# Minibinder variants against a COQ10 START domain protein

The target was Coenzyme Q-binding protein COQ10 START domain-containing protein.

Target sequence: MEDVSSSLVETVDVEAPVEVTWALWSDVTRWPQFLSHVQKVAVIDDRTFSWWLALPGADKVFTAELTELVPQERIAWRTMGGVEHAGVVTFHHTGAATSRVALQIEYHPQGFVEHLGALTNLDSALANYDLGEFQRMAEEAVGTD

Starting binder and first template: LKPPMSPEKAERYVDALLKAIPDPARRAEARRRIAALVDRVGPHNLRRAENFNEAASFVIELA

All structures and substitution effects were inferred from computational predictions rather than measured.

## 1. Ala20Tyr

Ala20Tyr was predicted to be deleterious. In the binder's first helix, Ala20 lay against target Asn121 and Leu122. The variant could not be docked reliably, suggesting too little room for an aromatic ring.

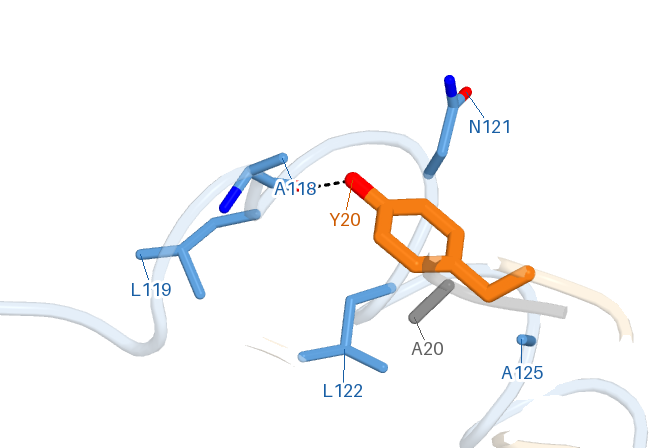
Ala20Tyr near target Asn121 and Leu122, with the old side chain gray, the new one orange and target residues blue. In every panel, a dashed line is a polar contact in that particular model; some don't hold up in repeat predictions, and the text doesn't count them.

## 2. Ile60Met

Ile60Met was predicted to be neutral and was not kept. From the binder's third helix, methionine still reached target Ala118, Leu119 and Leu122 but lost Pro56 and His115. This largely nonpolar patch apparently accepted either hydrophobic shape.

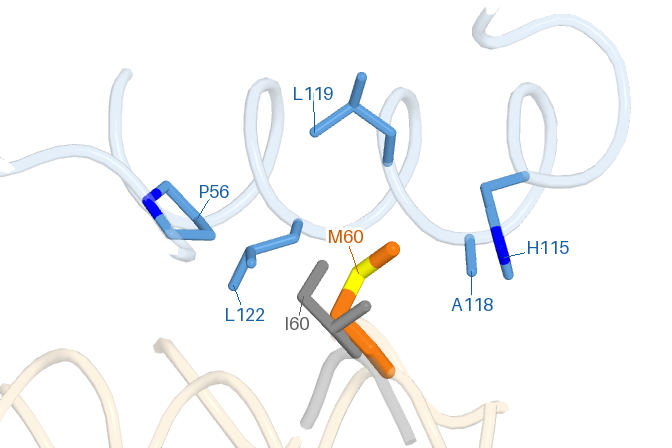
Ile60Met among target Pro56, His115, Ala118, Leu119 and Leu122.

## 3. Lys9Thr

Predicted affinity decreased with Lys9Thr. In the first helix, binder Lys9 had formed a salt bridge with target Glu133 and hydrogen-bonded through its backbone to target Tyr129. Short, neutral threonine could not supply that charge pair, which may explain the variant's uncertain placement.

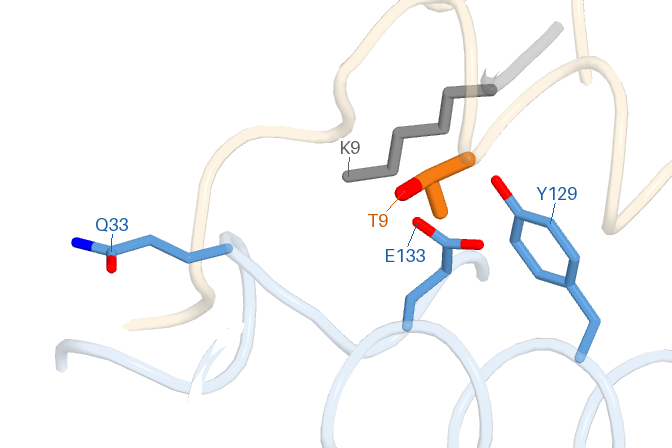
Lys9Thr overlaid on the template's pose, near target Gln33, Tyr129 and Glu133.

## 4. Arg12Glu

Arg12Glu was predicted to destabilize the complex. Binder Arg12, in the first helix, had paired with target Glu133 and rested against target Tyr129 and the like-charged Arg136. No clear binding mode remained, so repulsion from Glu133 plausibly outweighed any attraction to Arg136.

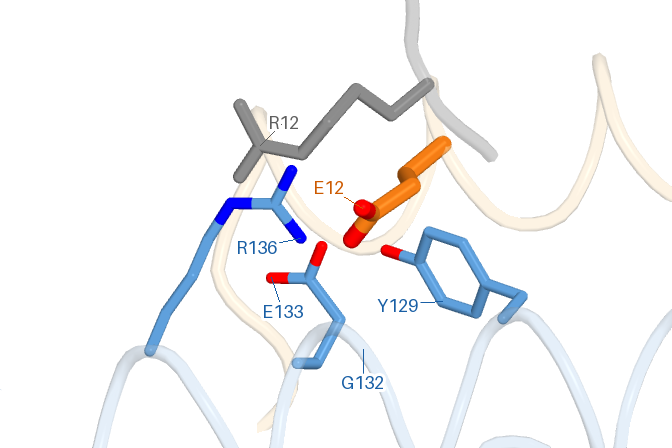
Arg12Glu overlaid on the template's pose, near target Tyr129, Glu133 and Arg136.

## 5. Tyr13Gln + Phe52Pro

Predicted affinity was lower for Tyr13Gln + Phe52Pro. Binder Tyr13 had covered target Leu126 and Tyr129, while binder Phe52 met target His37, Ala54 and Leu126. Losing both rings, with a proline that might distort the third helix, left the pose unresolved. Neither substitution could be blamed alone.

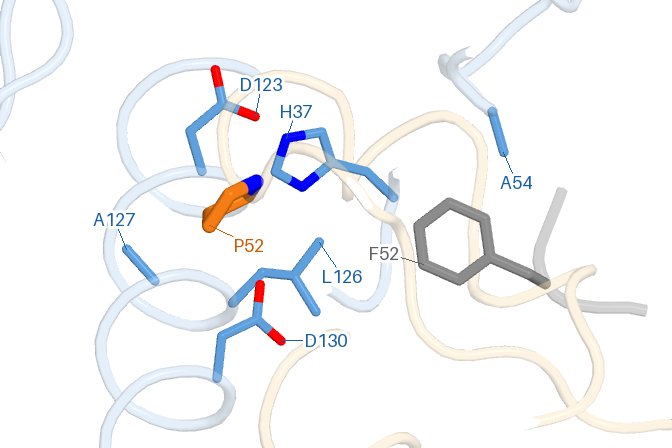
Phe52Pro overlaid on the template's pose, near target His37, Ala54 and Leu126.

## 6. Pro3Leu

Pro3Leu lowered predicted affinity. Pro3, in the binder's N-terminal loop, had touched target Gln33, whereas leucine's contacts were uncertain. Proline's rigidity may have helped hold this loop against the target.

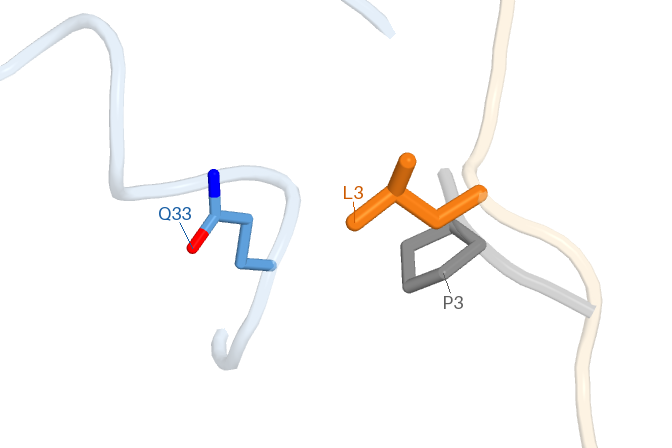
Pro3Leu beside target Gln33.

## 7. Ala16Met

The Ala16Met substitution was predicted to be deleterious. Binder Ala16 had brought the first helix close to target Tyr129. The variant lacked a dependable pose, perhaps because a long side chain prevented that approach.

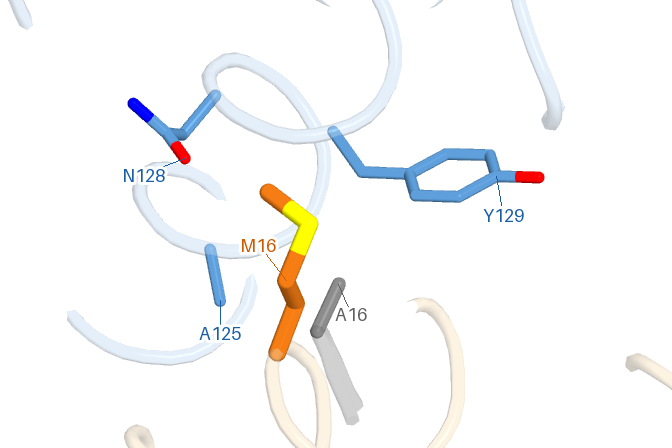
Ala16Met facing target Ala125, Asn128 and Tyr129.

## 8. Lys9Ile

With Lys9Ile, predicted affinity fell. As with threonine, the charge that paired with target Glu133 was removed and the binder's placement became unclear. Extra hydrophobic surface seemed a poor replacement for a long, positive side chain.

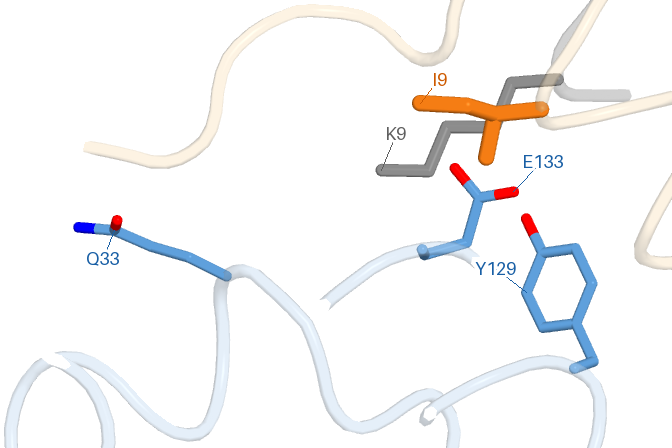
Lys9Ile overlaid on the template's pose, near target Gln33, Tyr129 and Glu133.

## 9. Ala16Phe

Ala16Phe was predicted to destabilize the complex. A ring might in principle have stacked on target Tyr129, alanine's partner, but no convincing arrangement emerged. Together with the methionine result, this pointed to a size limit at binder position 16.

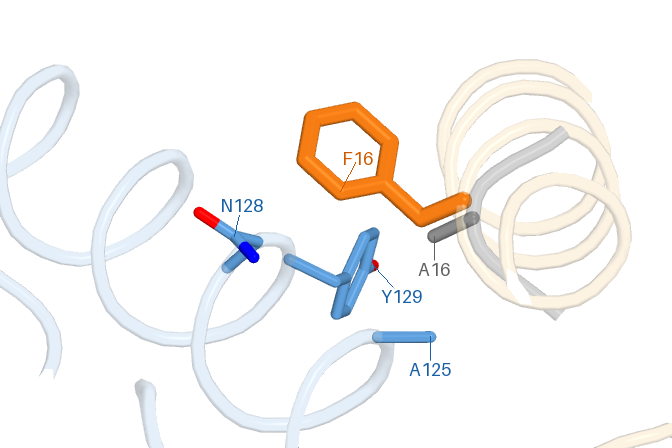
Ala16Phe facing target Ala125, Asn128 and Tyr129.

## 10. Lys2Val + Tyr13Val

Lys2Val + Tyr13Val decreased predicted affinity. Binder Lys2 had hydrogen-bonded to the target backbone at Pro32, Leu35 and Val38. Valine offered neither lysine's amine nor tyrosine's reach toward target Leu126 and Tyr129. The pose was uncertain, and the two effects could not be separated.

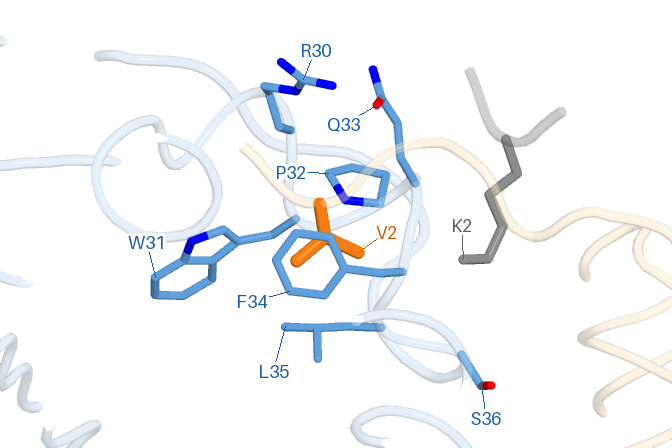
Lys2Val overlaid on the template's pose, near target Pro32, Leu35 and Ser36.

## 11. Arg12Trp

Predicted affinity was lower with Arg12Trp. Tryptophan supplied bulk, but could not reproduce arginine's salt bridge to target Glu133. The complex was poorly defined, consistent with a need for positive charge here.

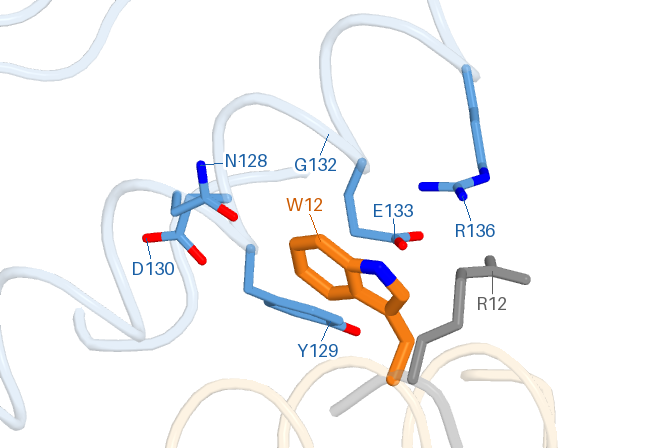
Arg12Trp overlaid on the template's pose, near target Tyr129, Glu133 and Arg136.

## 12. Lys2Trp

Lys2Trp left predicted affinity about the same, so the template kept lysine. Tryptophan retained contact with target Gln39 but gave up target Pro32 and the backbone hydrogen bonds, while binder Ala49 newly touched target Asp59. Lysine's bonds therefore appeared dispensable, or at least replaceable by other contacts.

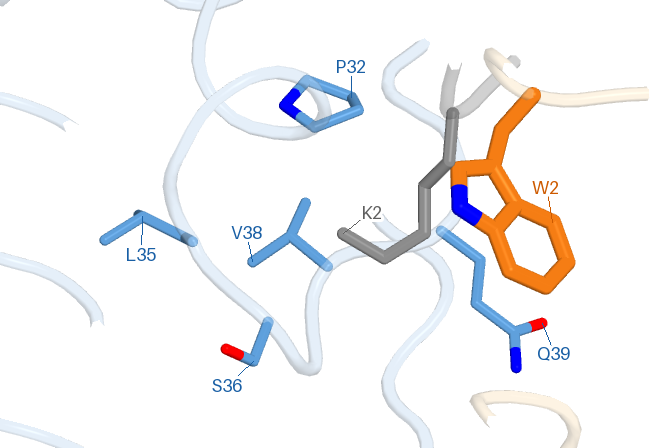
Lys2Trp near target Pro32, Leu35, Val38 and Gln39.

## 13. Arg12Tyr

Arg12Tyr was predicted to be deleterious. Like glutamate and tryptophan, tyrosine left the binder without a reliable position. All three lacked arginine's positive charge, making the lost pairing with target Glu133 the simplest shared explanation.

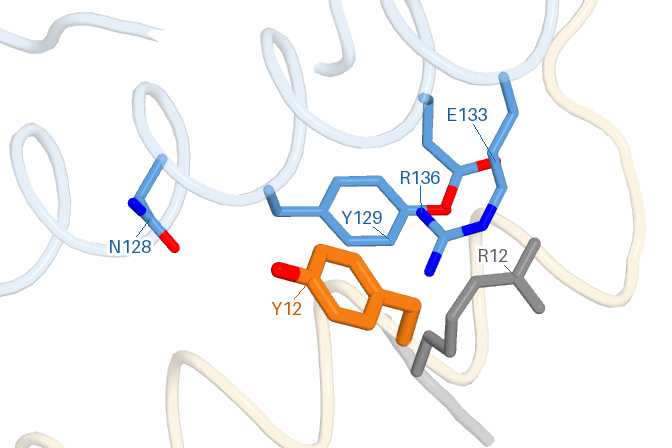
Arg12Tyr overlaid on the template's pose, near target Tyr129, Glu133 and Arg136.

## 14. Tyr13Thr

Predicted affinity decreased with Tyr13Thr. Tyrosine had spanned target Leu126 and Tyr129, while threonine's contacts could not be assigned. A small, polar, beta-branched residue probably covered this surface poorly and may also have suited the binder's first helix less well.

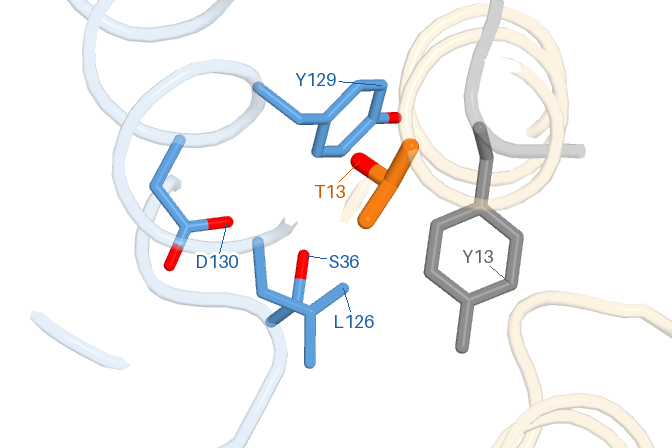
Tyr13Thr overlaid on the template's pose, near target Leu126 and Tyr129.

## 15. Ala63Gln

Ala63Gln was predicted to be beneficial, and this variant became the template. At the binder's C-terminus, alanine had simply rested against target Ala118, whereas glutamine hydrogen-bonded to that residue's backbone. The longer, polar side chain plausibly anchored this end of the binder.

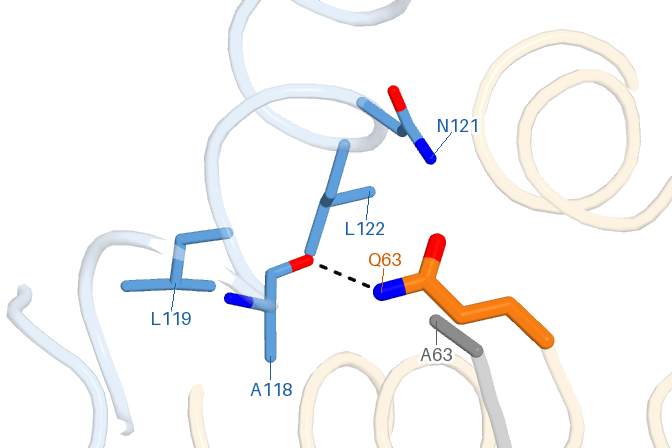
Ala63Gln near target Ala118, Leu119, Asn121 and Leu122.

## 16. Lys2Tyr + Tyr13Met

Lys2Tyr + Tyr13Met was predicted to be neutral and was not carried forward. Binder Tyr2 traded lysine's hydrogen bonds for one to the backbone of target Thr29, and lay against target Pro32 and Gln33. Binder Met13 kept target Tyr129 but lost Leu126.

Elsewhere, binder Arg47 bonded to the backbone of target Val38, and binder Phe52 and Asn53 reached target Ser36 and Ala54, respectively. Binder Gln63 lost its hydrogen bond. These gains and losses may have cancelled.

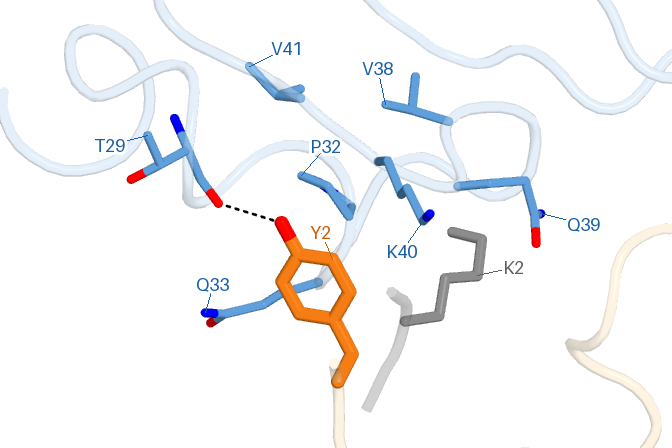
Lys2Tyr near target Thr29, Pro32, Gln33 and Gln39.

## 17. Tyr13Leu + Ala56Gln

Predicted affinity increased greatly with Tyr13Leu + Ala56Gln, and both entered the template. In the third helix, binder Ala56 had only grazed target Pro56 and Leu122. Glutamine settled against both and hydrogen-bonded to target His37, while binder Leu13 kept target Tyr129 but released Leu126.

Binder Phe52 exchanged target Ala54 for Ser36, binder Asn53 took up Ala54, and the backbone of binder Lys9 regained a bond to target Tyr129. Binder Leu17 lost target Leu126, and binder Gln63 lost its hydrogen bond. Filling a gap while satisfying a polar partner was a plausible source of the gain, but neither substitution was tested alone.

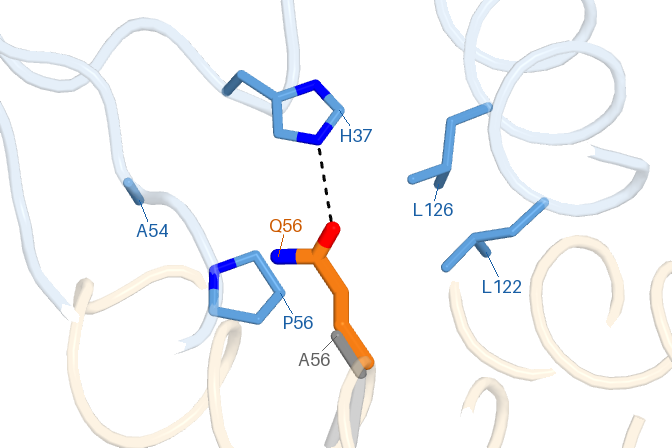
Ala56Gln among target His37, Pro56, Leu122 and Leu126.

## 18. Arg47Asn

Arg47Asn was predicted to stabilize the complex and joined the template. This binder loop residue hydrogen-bonded through its backbone to target Gln39 both before and after, while binder Lys2 lost a bond to the backbone of target Ser36. The contacts did not explain the improvement.

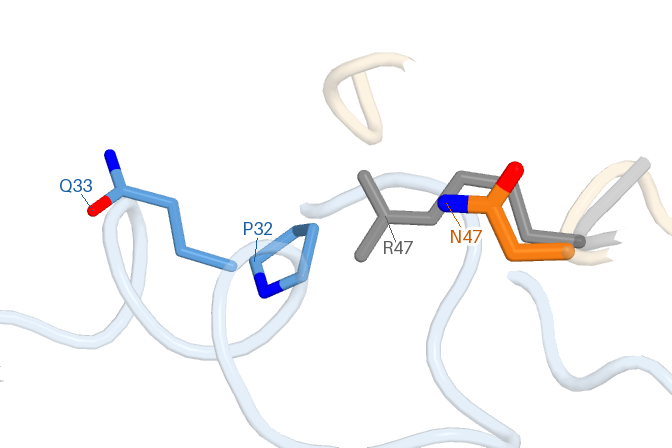
Arg47Asn with target Pro32 and Gln33.

## 19. Leu13Phe

Leu13Phe gave lower predicted affinity, so leucine stayed. Phenylalanine touched target Leu126 as well as Tyr129, and binder Phe52 regained target Ala54. The added contacts did not account for the decline, although the rigid ring may have fitted this template less comfortably.

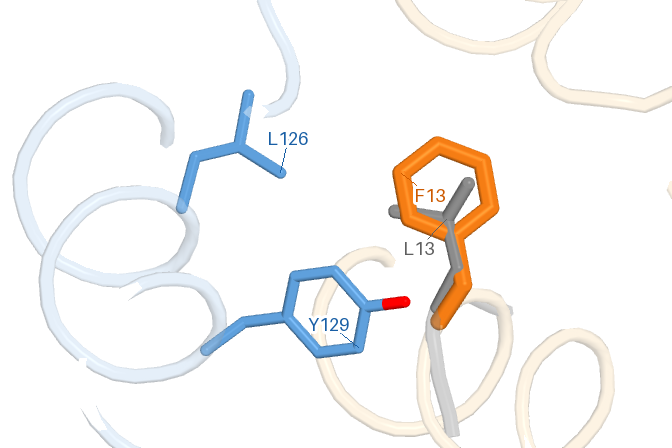
Leu13Phe beside target Leu126 and Tyr129.

## Final design and target preferences

The best design carried Tyr13Leu + Arg47Asn + Ala56Gln + Ala63Gln. Its predicted affinity was far higher than the starting binder's, and its interface was modelled with confidence.

Final sequence: LKPPMSPEKAERLVDALLKAIPDPARRAEARRRIAALVDRVGPHNLNRAENFNEAQSFVIELQ

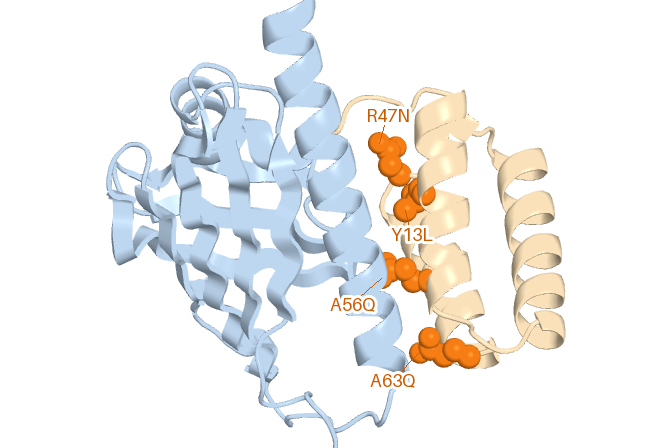
The final complex, with the target pale blue, the binder pale orange and side chains differing from the start as orange spheres.

On the binder's first helix, the predictions favored positive Lys9 and Arg12 near target Glu133, and small Ala16 and Ala20 against the target helix running from Asn121 to Tyr129. Position 13 appeared to suit a sizeable hydrophobic residue beside target Tyr129, with leucine preferred to phenylalanine.

On the third helix, the favored design placed Gln56 where it could bond to target His37 and touch target Pro56, Leu122 and Leu126. Hydrophobic binder residues Phe52, Val59 and Ile60 flanked it, with methionine tolerated at 60. Binder Asn53, never varied, bonded to target Asp59 and the Leu55 backbone. In the binder's loops, the predictions favored Pro3, Asn47 and Gln63, while position 2 accepted tryptophan as well as lysine.

They disfavored removing the positive charge at binder position 9 or 12, adding bulk at 16 or 20, and placing leucine at 3 or threonine at 13. Valine at 2 and proline at 52 were suspect, but each was seen only alongside another substitution.